Student: The target is CRISPR-associated endoribonuclease Cas2: MYAIIVYDVGVERIDAVRHILKKYLTWIQNSAFEGEITTGKLEEVRILIANVIDKEKDSVVVYSINNPAWIEKKTWGRDKGTTDNVL

The starting design is a 94-residue minibinder: SREELERRLMETARRIERRMREAGISTREARNLREHLRDFIRAARENRKSQPYQVAAVRVLVQLEDLLKAGRNDPEIRRLVREAKSLHRQILRQ

Modelled complex:
């Protein structure tokens, strides 16, 4: 699958988040990483990110793009469980 | 029509860039939006059921959020970015 991950993370934690993401994905701009990833590797990313973010202050939005035609949006951290079906 | 919505979205993107320039804010993010919009429109003409189209659609969404952050202290930029988000959503529902 193709994933796009966008983070809104406090300055004191942002380097830790970026360090994790760059092992699996490509930095594109500002607060976004993207690329091909397996479901298993994406779950590894989720666990690692969960250990470094502040769940009350930080937000990580994950767009999972499957072939064919399904975009799933999930949020980790602040506003967890919010589903946005605008896509 | 989808073509009319696309024209309005690109025009809104140009207005965002103009307003950022007038406000002394770097126009880099607005230029990135226009590039992503060109890619999105091109991908739509090729195959709207494809992964490249869906990736292009999401890249526009991400860029609009970055613009909202960049212009959060300018009411006109915020209004224009929200208009662009609305147009983009309408296009995606076509």
């Amino acid at each position: 699958m193709y994933a796009i991950i966008v983070y809104d993370v406090g300055v004191e934690r942002i380097d830790a988040v970026r360090h994790i993401l760059k092992k699996y994905l490509t930095w594109i701009q500002n607060s976004a990483f993207e690329g091909e990833i397996t479901t298993g590797k994406l779950e590894e990313v989720r666990i690692l990110i969960a250990n470094v973010i502040d769940k009350e202050k930080d937000s990580v939005v994950v767009y999972s793009i499957n072939n064919p035609a399904w975009i799933e949006k999930k949020t980790w951290g602040r506003d967890k469980g919010t589903t946005d079906n605008v896509l | 029509s989808r073509e009319e919505l696309e024209r309005r979205l690109m025009e809104t993107a140009r207005r965002i860039e103009r307003r950022m320039r007038e406000a002394g804010i770097s126009t880099r993010e607005a230029r990135n939006l226009r590039e992503h919009l060109r890619d999105f429109i091109r991908a739509a003409r090729e195959n709207r059921k494809s992964q490249p189209y869906q990736v292009a659609a999401v890249r526009v969404l991400v860029q609009l959020e970055d613009l909202l952050k960049a212009g959060r202290n300018d009411p006109e930029i915020r209004r224009l970015v929200r208009e662009a988000k609305s147009l983009h959503r309408q296009i995606l529902r076509q």

Where do they meet?

Tutor: Mostly where binder helix 3 crosses the target's beta strands. Binder V55, V58 and V62 cover a hydrophobic patch formed by target Y2, I4, V6, Y63, I65 and I71, while polar side chains reach target Q29, N30, E34 and E36. All structures and binding changes here come from computation, not measurement.

Student: Taking the start as the incumbent, the best design so far, are the binder mutations E29Q/Q51S/L61K harmful or helpful?

Tutor: Very harmful, the model predicts. The original residues hydrogen-bond to target N30 and E36 and lean on Y2 and L87. The variant has no reliable placement, and no single mutation can be blamed.

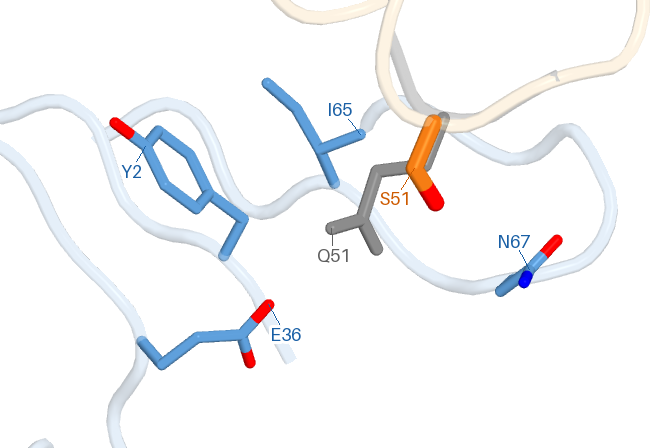
Q51S, laid onto the earlier pose, with the old side chain gray, the new one orange and target Y2, E36, I65 and N67 blue. Only one of the repeated predictions is pictured each time, with dashes for its possible hydrogen bonds; the discussion ignores those that don't recur across predictions.

Student: Does the K69H variant hold the target more tightly?

Tutor: Seemingly not; its predicted grip loosens. Binder K69 only grazes target D8. Losing a positive charge near that acid may matter, but the variant's pose is uncertain.

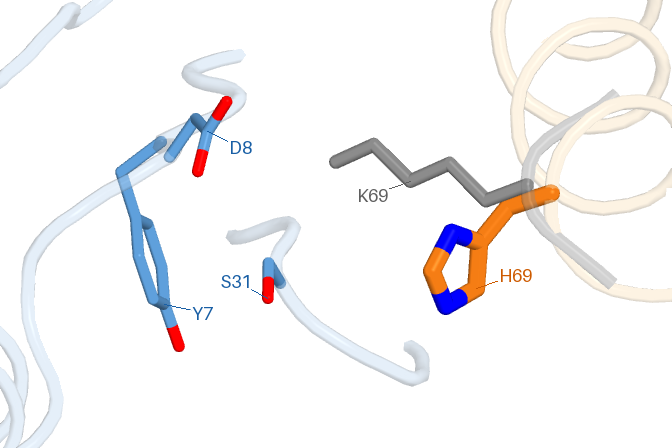
K69H beside target Y7, D8 and S31.

Student: Does E29I/K49I/Q54I lose or gain affinity?

Tutor: It loses predicted affinity. Isoleucine side chains cannot replace the hydrogen bonds from binder E29 to target N30 and from binder Q54 to the target's A69 backbone. That is a possible cause, with no dependable pose to confirm it.

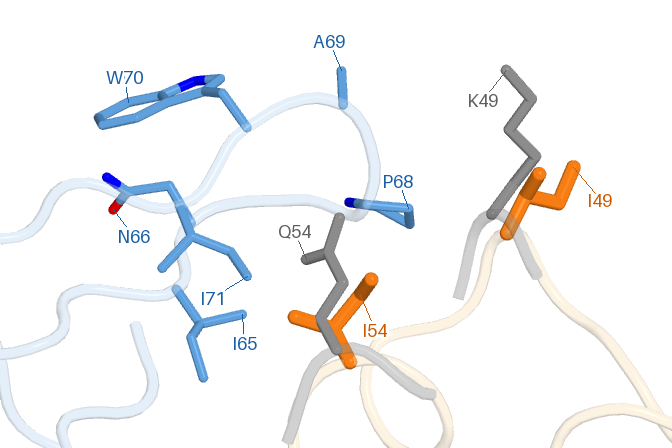
Q54I and K49I near target I65, P68, A69 and I71.

Student: Should I prioritize Q54Y/V58Y/D66T when choosing binders to make?

Tutor: No; computed binding falls sharply, and no convincing complex emerges. Binder V58 nestles among target I4, Y63, I65 and I71, where tyrosine may be too bulky, though the other mutations also replace contacting residues.

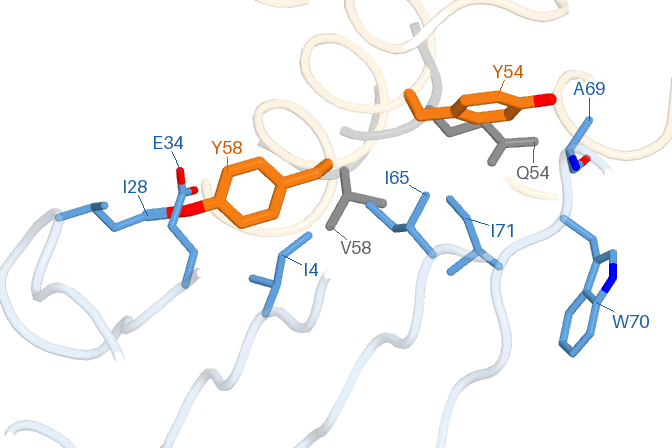
V58Y and Q54Y with target I4, I65, A69 and I71.

Student: Where does Q54W land relative to the incumbent?

Tutor: On par, in the model. Tryptophan still rests against target A69 and I71 but gives up I65 and the backbone hydrogen bond, suggesting that bond is dispensable.

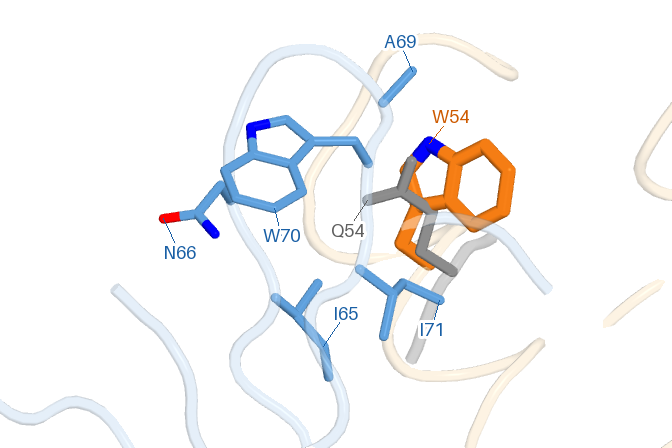
Q54W beside target I65, A69 and I71.

Student: Does Q54H/R59H/Q63H improve binding?

Tutor: No, predicted binding is far worse. In the incumbent, R59 forms a salt bridge with target E34 and a hydrogen bond with Y2, while binder Q63 bonds to target Q29. Histidines may not reach those partners, although the variant cannot be placed with confidence.

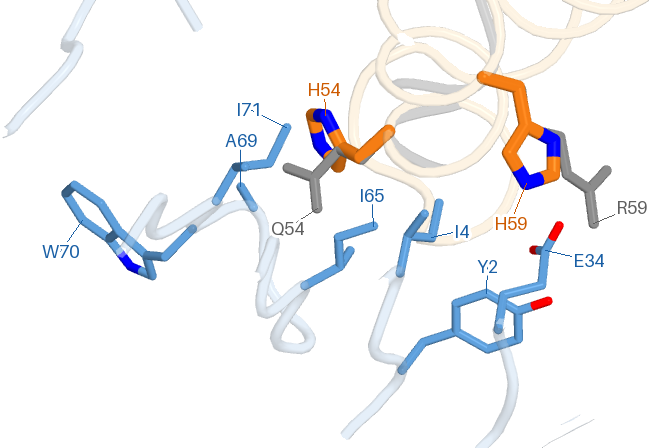
Q54H and R59H, laid onto the earlier pose, with target Y2, E34, I65 and A69.

Student: Is L61M harmful or helpful?

Tutor: Neither, by the prediction. Leucine lies against target L87, whereas methionine merely brushes target Y63 and I71, so that leucine contact seems to contribute little.

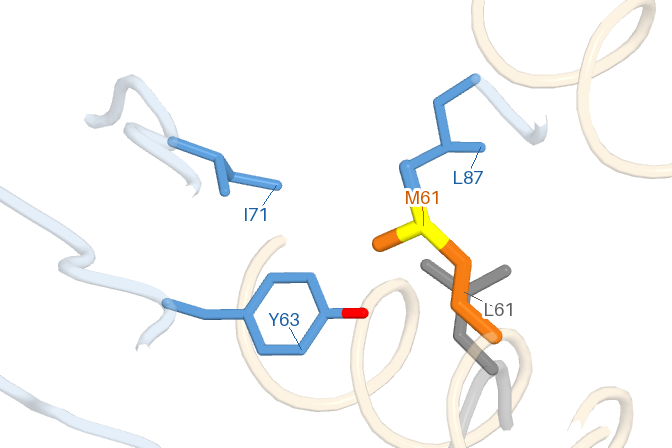
L61M among target Y63, I71 and L87.

Student: Does V58F/D66T/R89V hold on more tightly?

Tutor: Seemingly not; its modelled grip is much looser and its pose unresolved. Binder R89, on helix 4, has no lasting target contact to lose. Crowding at binder position 58 is plausible again, but both aromatic replacements come with D66T, so their effects cannot be separated.

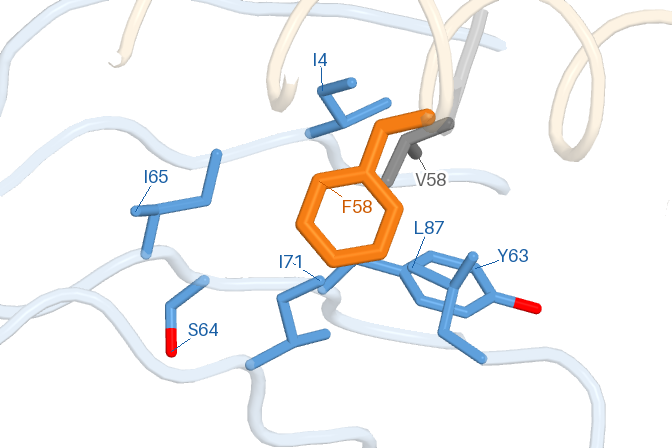
V58F among target I4, Y63, I65 and I71.

Student: Does D66F lose or gain affinity?

Tutor: It gains a great deal of predicted affinity and becomes the incumbent. Aspartate offers a hydrogen bond to target N30; phenylalanine spreads over target V6, Q29, N30 and A32. The ring probably buries surface that a small charged group covers poorly. On helix 2, binder R28 and N32 also gain hydrogen bonds to target N30 and Q29, respectively.

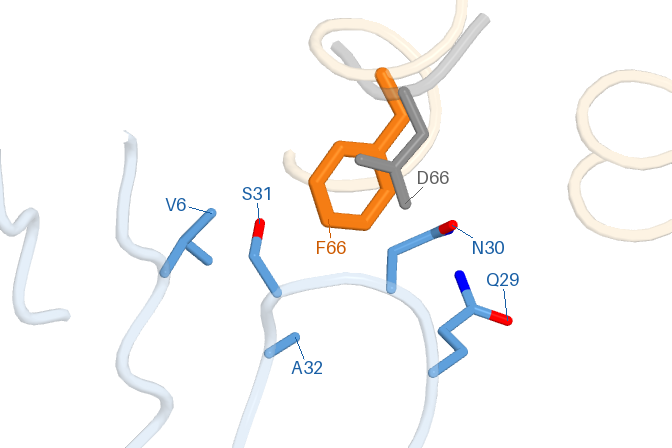
D66F with target V6, Q29, N30 and A32.

Student: With F66 in place, should I prioritize Q54W?

Tutor: No particular reason; expected binding is about the same. Tryptophan trades target I65 for L87. Binder Q51 gains a hydrogen bond to the target's I65 backbone while binder R28 loses its own to N30, so the changes may cancel.

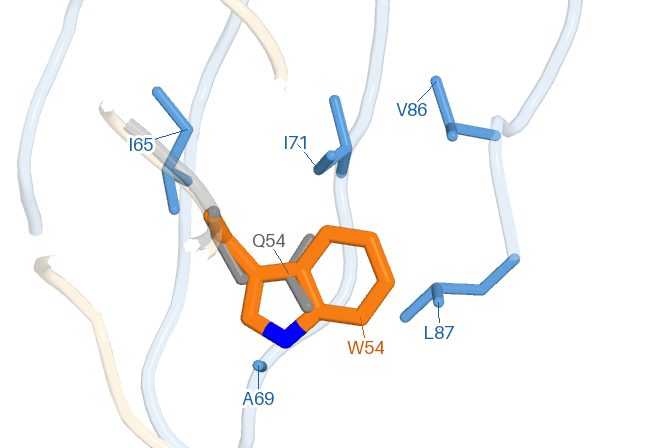
Q54W near target I65, A69, I71 and L87.

Student: Where does E29D/Q54T/L61H land?

Tutor: Above the incumbent in predicted binding, so all three carry forward. Binder D29 and T54 keep their predecessors' partners. Binder H61 retains target V86 and both touches and hydrogen-bonds to target Y63, a natural partner for a polar ring. That may explain the gain, but it is not isolated: binder H36 also bonds to target Q29, and binder K85 pairs with target D84.

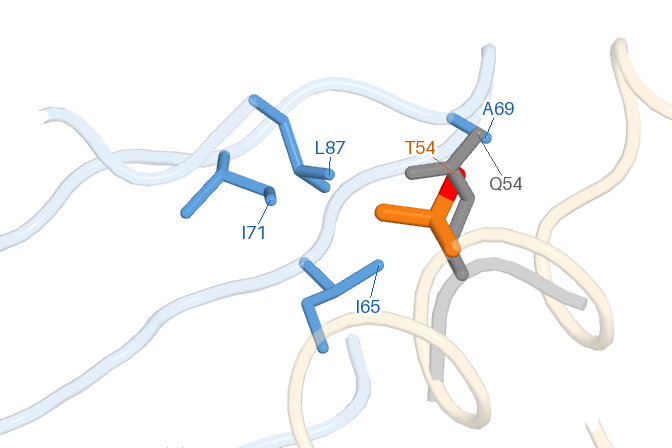
Q54T beside target I65, A69 and I71.

Student: Does N32A/A57R/F66V improve binding?

Tutor: No, it makes computed binding much worse. Valine loses the ring's hold around target V6 and A32, and alanine drops the bond to target Q29. Binder R57 bonds to the target's L87 backbone, evidently without compensating. The result fits an important role for binder F66.

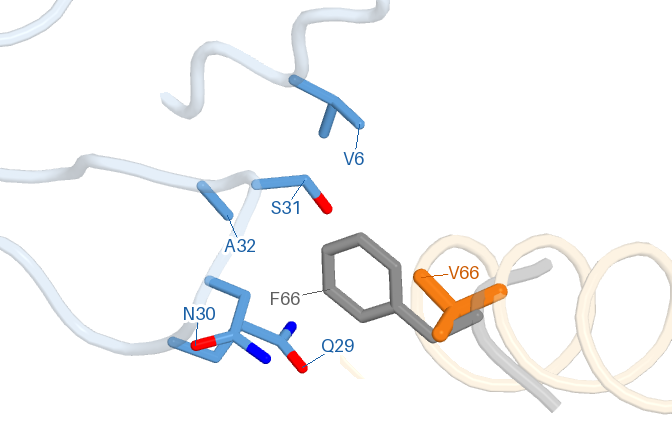
F66V with target V6, Q29, N30 and A32.

Student: Is R28E/D29P/V55I harmful or helpful?

Tutor: Apparently neither, in the model. Both helix 2 positions lose their hydrogen bonds to target N30, while binder Q63 picks one up. Isoleucine covers target Y2 and I65 just as valine does.

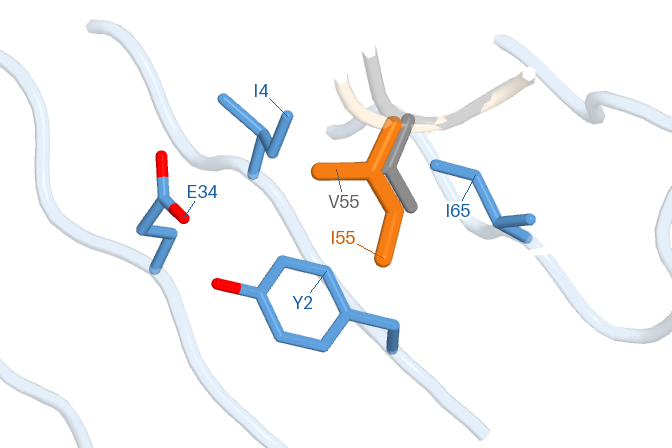
V55I near target Y2, I4, E34 and I65.

Student: Does S50V/H61G/Q63Y grip more tightly?

Tutor: Seemingly not; its predicted hold weakens greatly. Glycine abandons target Y63 and may destabilize helix 3, and binder H36 and R59 lose hydrogen bonds too. Valine settles against target A69 and the new tyrosine keeps the bond to target Q29, but that seems insufficient.

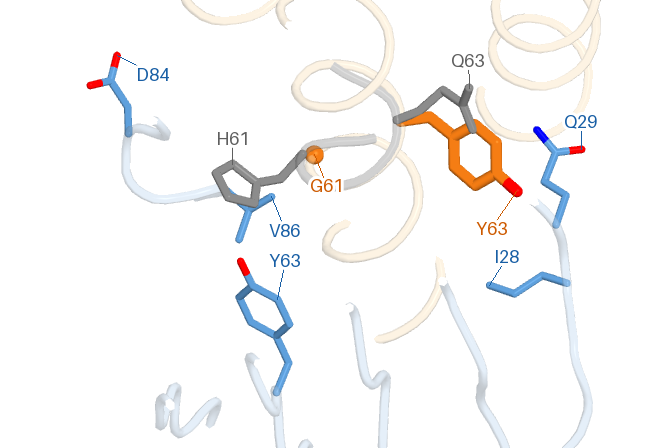
H61G and Q63Y with target Q29, Y63 and V86.

Student: Does Q51Y/R59K/K69D gain affinity or lose it?

Tutor: It is predicted to lose it. Tyrosine finds contacts with target Y2, I65 and N67. Lysine keeps the salt bridge to target E34 but lacks arginine's bond to Y2, and aspartate puts negative charge near target D8. Either could outweigh the added packing.

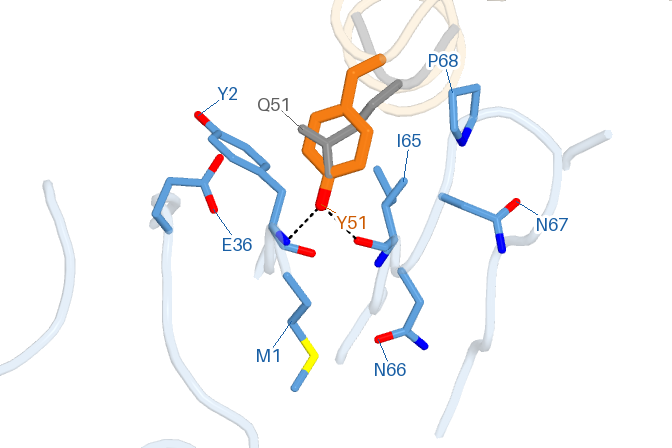
Q51Y among target Y2, I65 and N67.

Student: Should I prioritize V58L/K85R/R89Y?

Tutor: No, deprioritize it; modelled binding falls. Leucine additionally reaches target Y2 and A3, and tyrosine meets L87, but the binder shifts. Its T54 leaves target I71, its V55 leaves target I65, and the salt bridge to target D84 disappears. Extra bulk at position 58 may displace the helix.

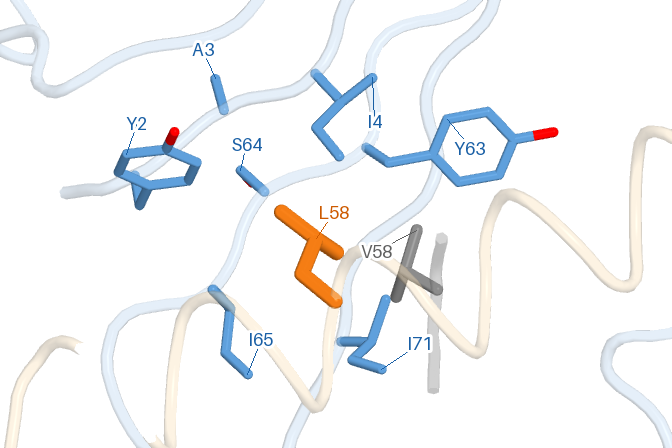
V58L among target Y2, I4, Y63, I65 and I71.

Student: Where does V62L land?

Tutor: Below the incumbent, by the prediction. Leucine touches the same target residues, V6 and Y63, but binder V58 loses target I65 and I71. The longer side chain probably pushes its neighbour out of position.

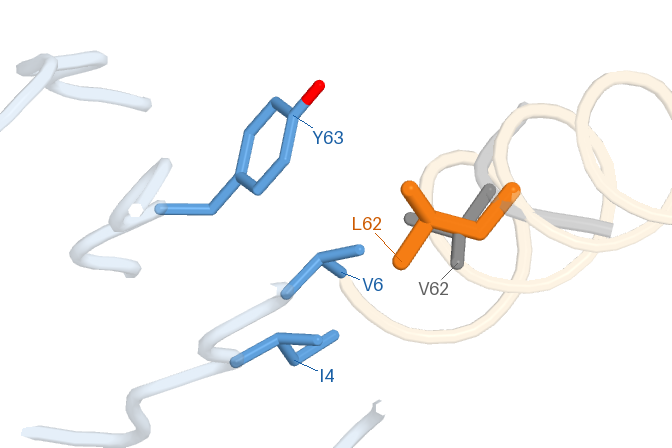
V62L beside target I4, V6 and Y63.

Student: Does R28E/D29P/T54A improve binding?

Tutor: Yes, predicted binding improves, making this the incumbent. Alanine keeps target I71 and exchanges I65 and A69 for N67 and P68. The helix 2 bonds to target N30 vanish, as does the salt bridge to target D84, so the contacts offer no simple explanation. Since R28E/D29P is neutral alongside V55I, T54A is a likely contributor, though it never appears alone.

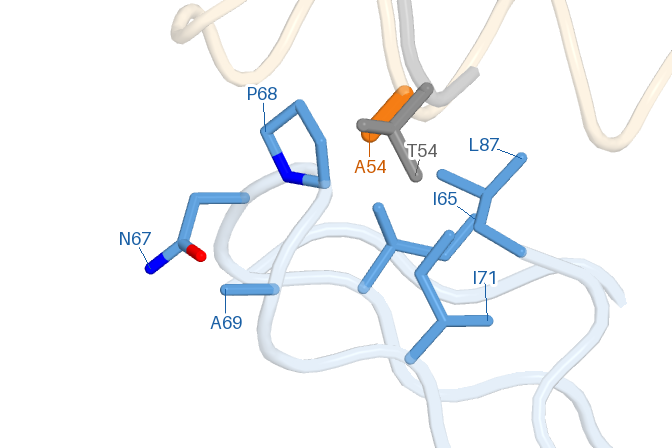
T54A near target I65, N67, P68, A69 and I71.

Student: Is R48K/V55A/F66R harmful or helpful?

Tutor: Very harmful, according to the model. Arginine only skims the patch that phenylalanine covers, alanine loses target I65, and binder Q63 lets go of target Q29. Binder loop position 48 hardly meets the target either way, so lost hydrophobic packing is the likelier cause.

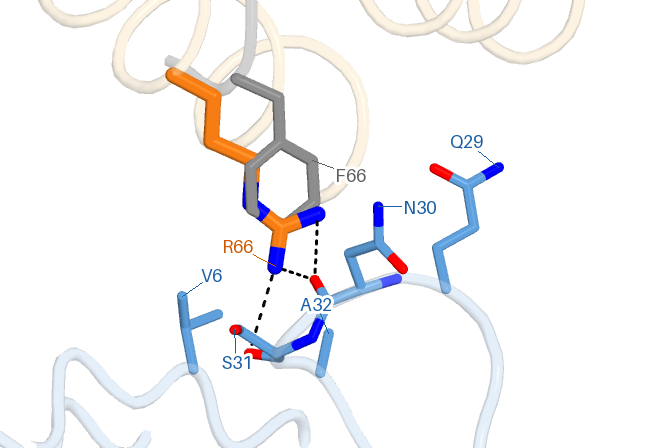
F66R with target V6, Q29, N30, S31 and A32.

Student: Which design is best overall?

Tutor: The one carrying R28E/E29P/Q54A/L61H/D66F relative to the start, with far better predicted binding: SREELERRLMETARRIERRMREAGISTEPARNLREHLRDFIRAARENRKSQPYAVAAVRVHVQLEFLLKAGRNDPEIRRLVREAKSLHRQILRQ

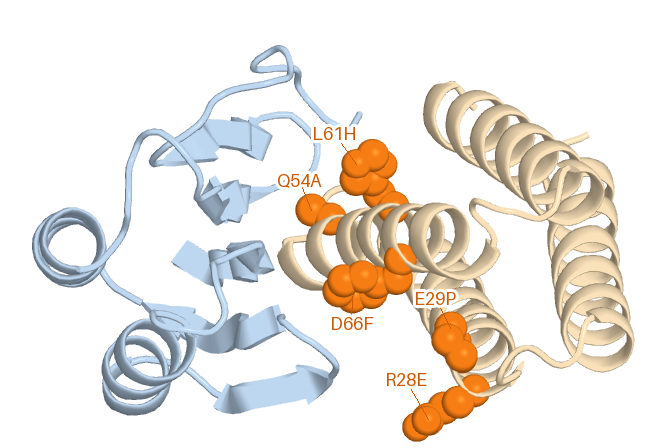
The final complex, with the target pale blue, the binder pale orange and side chains that differ from the start as orange spheres.

Student: So what does this target want from a binder?

Tutor: The predictions favor a closely fitted helix 3. The clearest preference is phenylalanine at binder position 66, covering target V6, Q29, N30 and A32. Valines at binder positions 55, 58 and 62 suit the hydrophobic strands, with isoleucine apparently tolerated at 55. Position 54 accepts varied sizes, with alanine in the best design.

Around that core, the favored design pairs binder R59 with target Y2 and E34, binder H61 with target Y63, and binder K69 with target D8. Its Q51 bonds to the target's I65 backbone, and its N32, H36 and Q63 bond to target Q29.

The predictions argue against leucine at binder position 62 and histidine at 69. Less directly, because those mutations come in groups, they disfavor larger residues at 58, glycine at 61, replacing R59, and small or charged side chains at 66.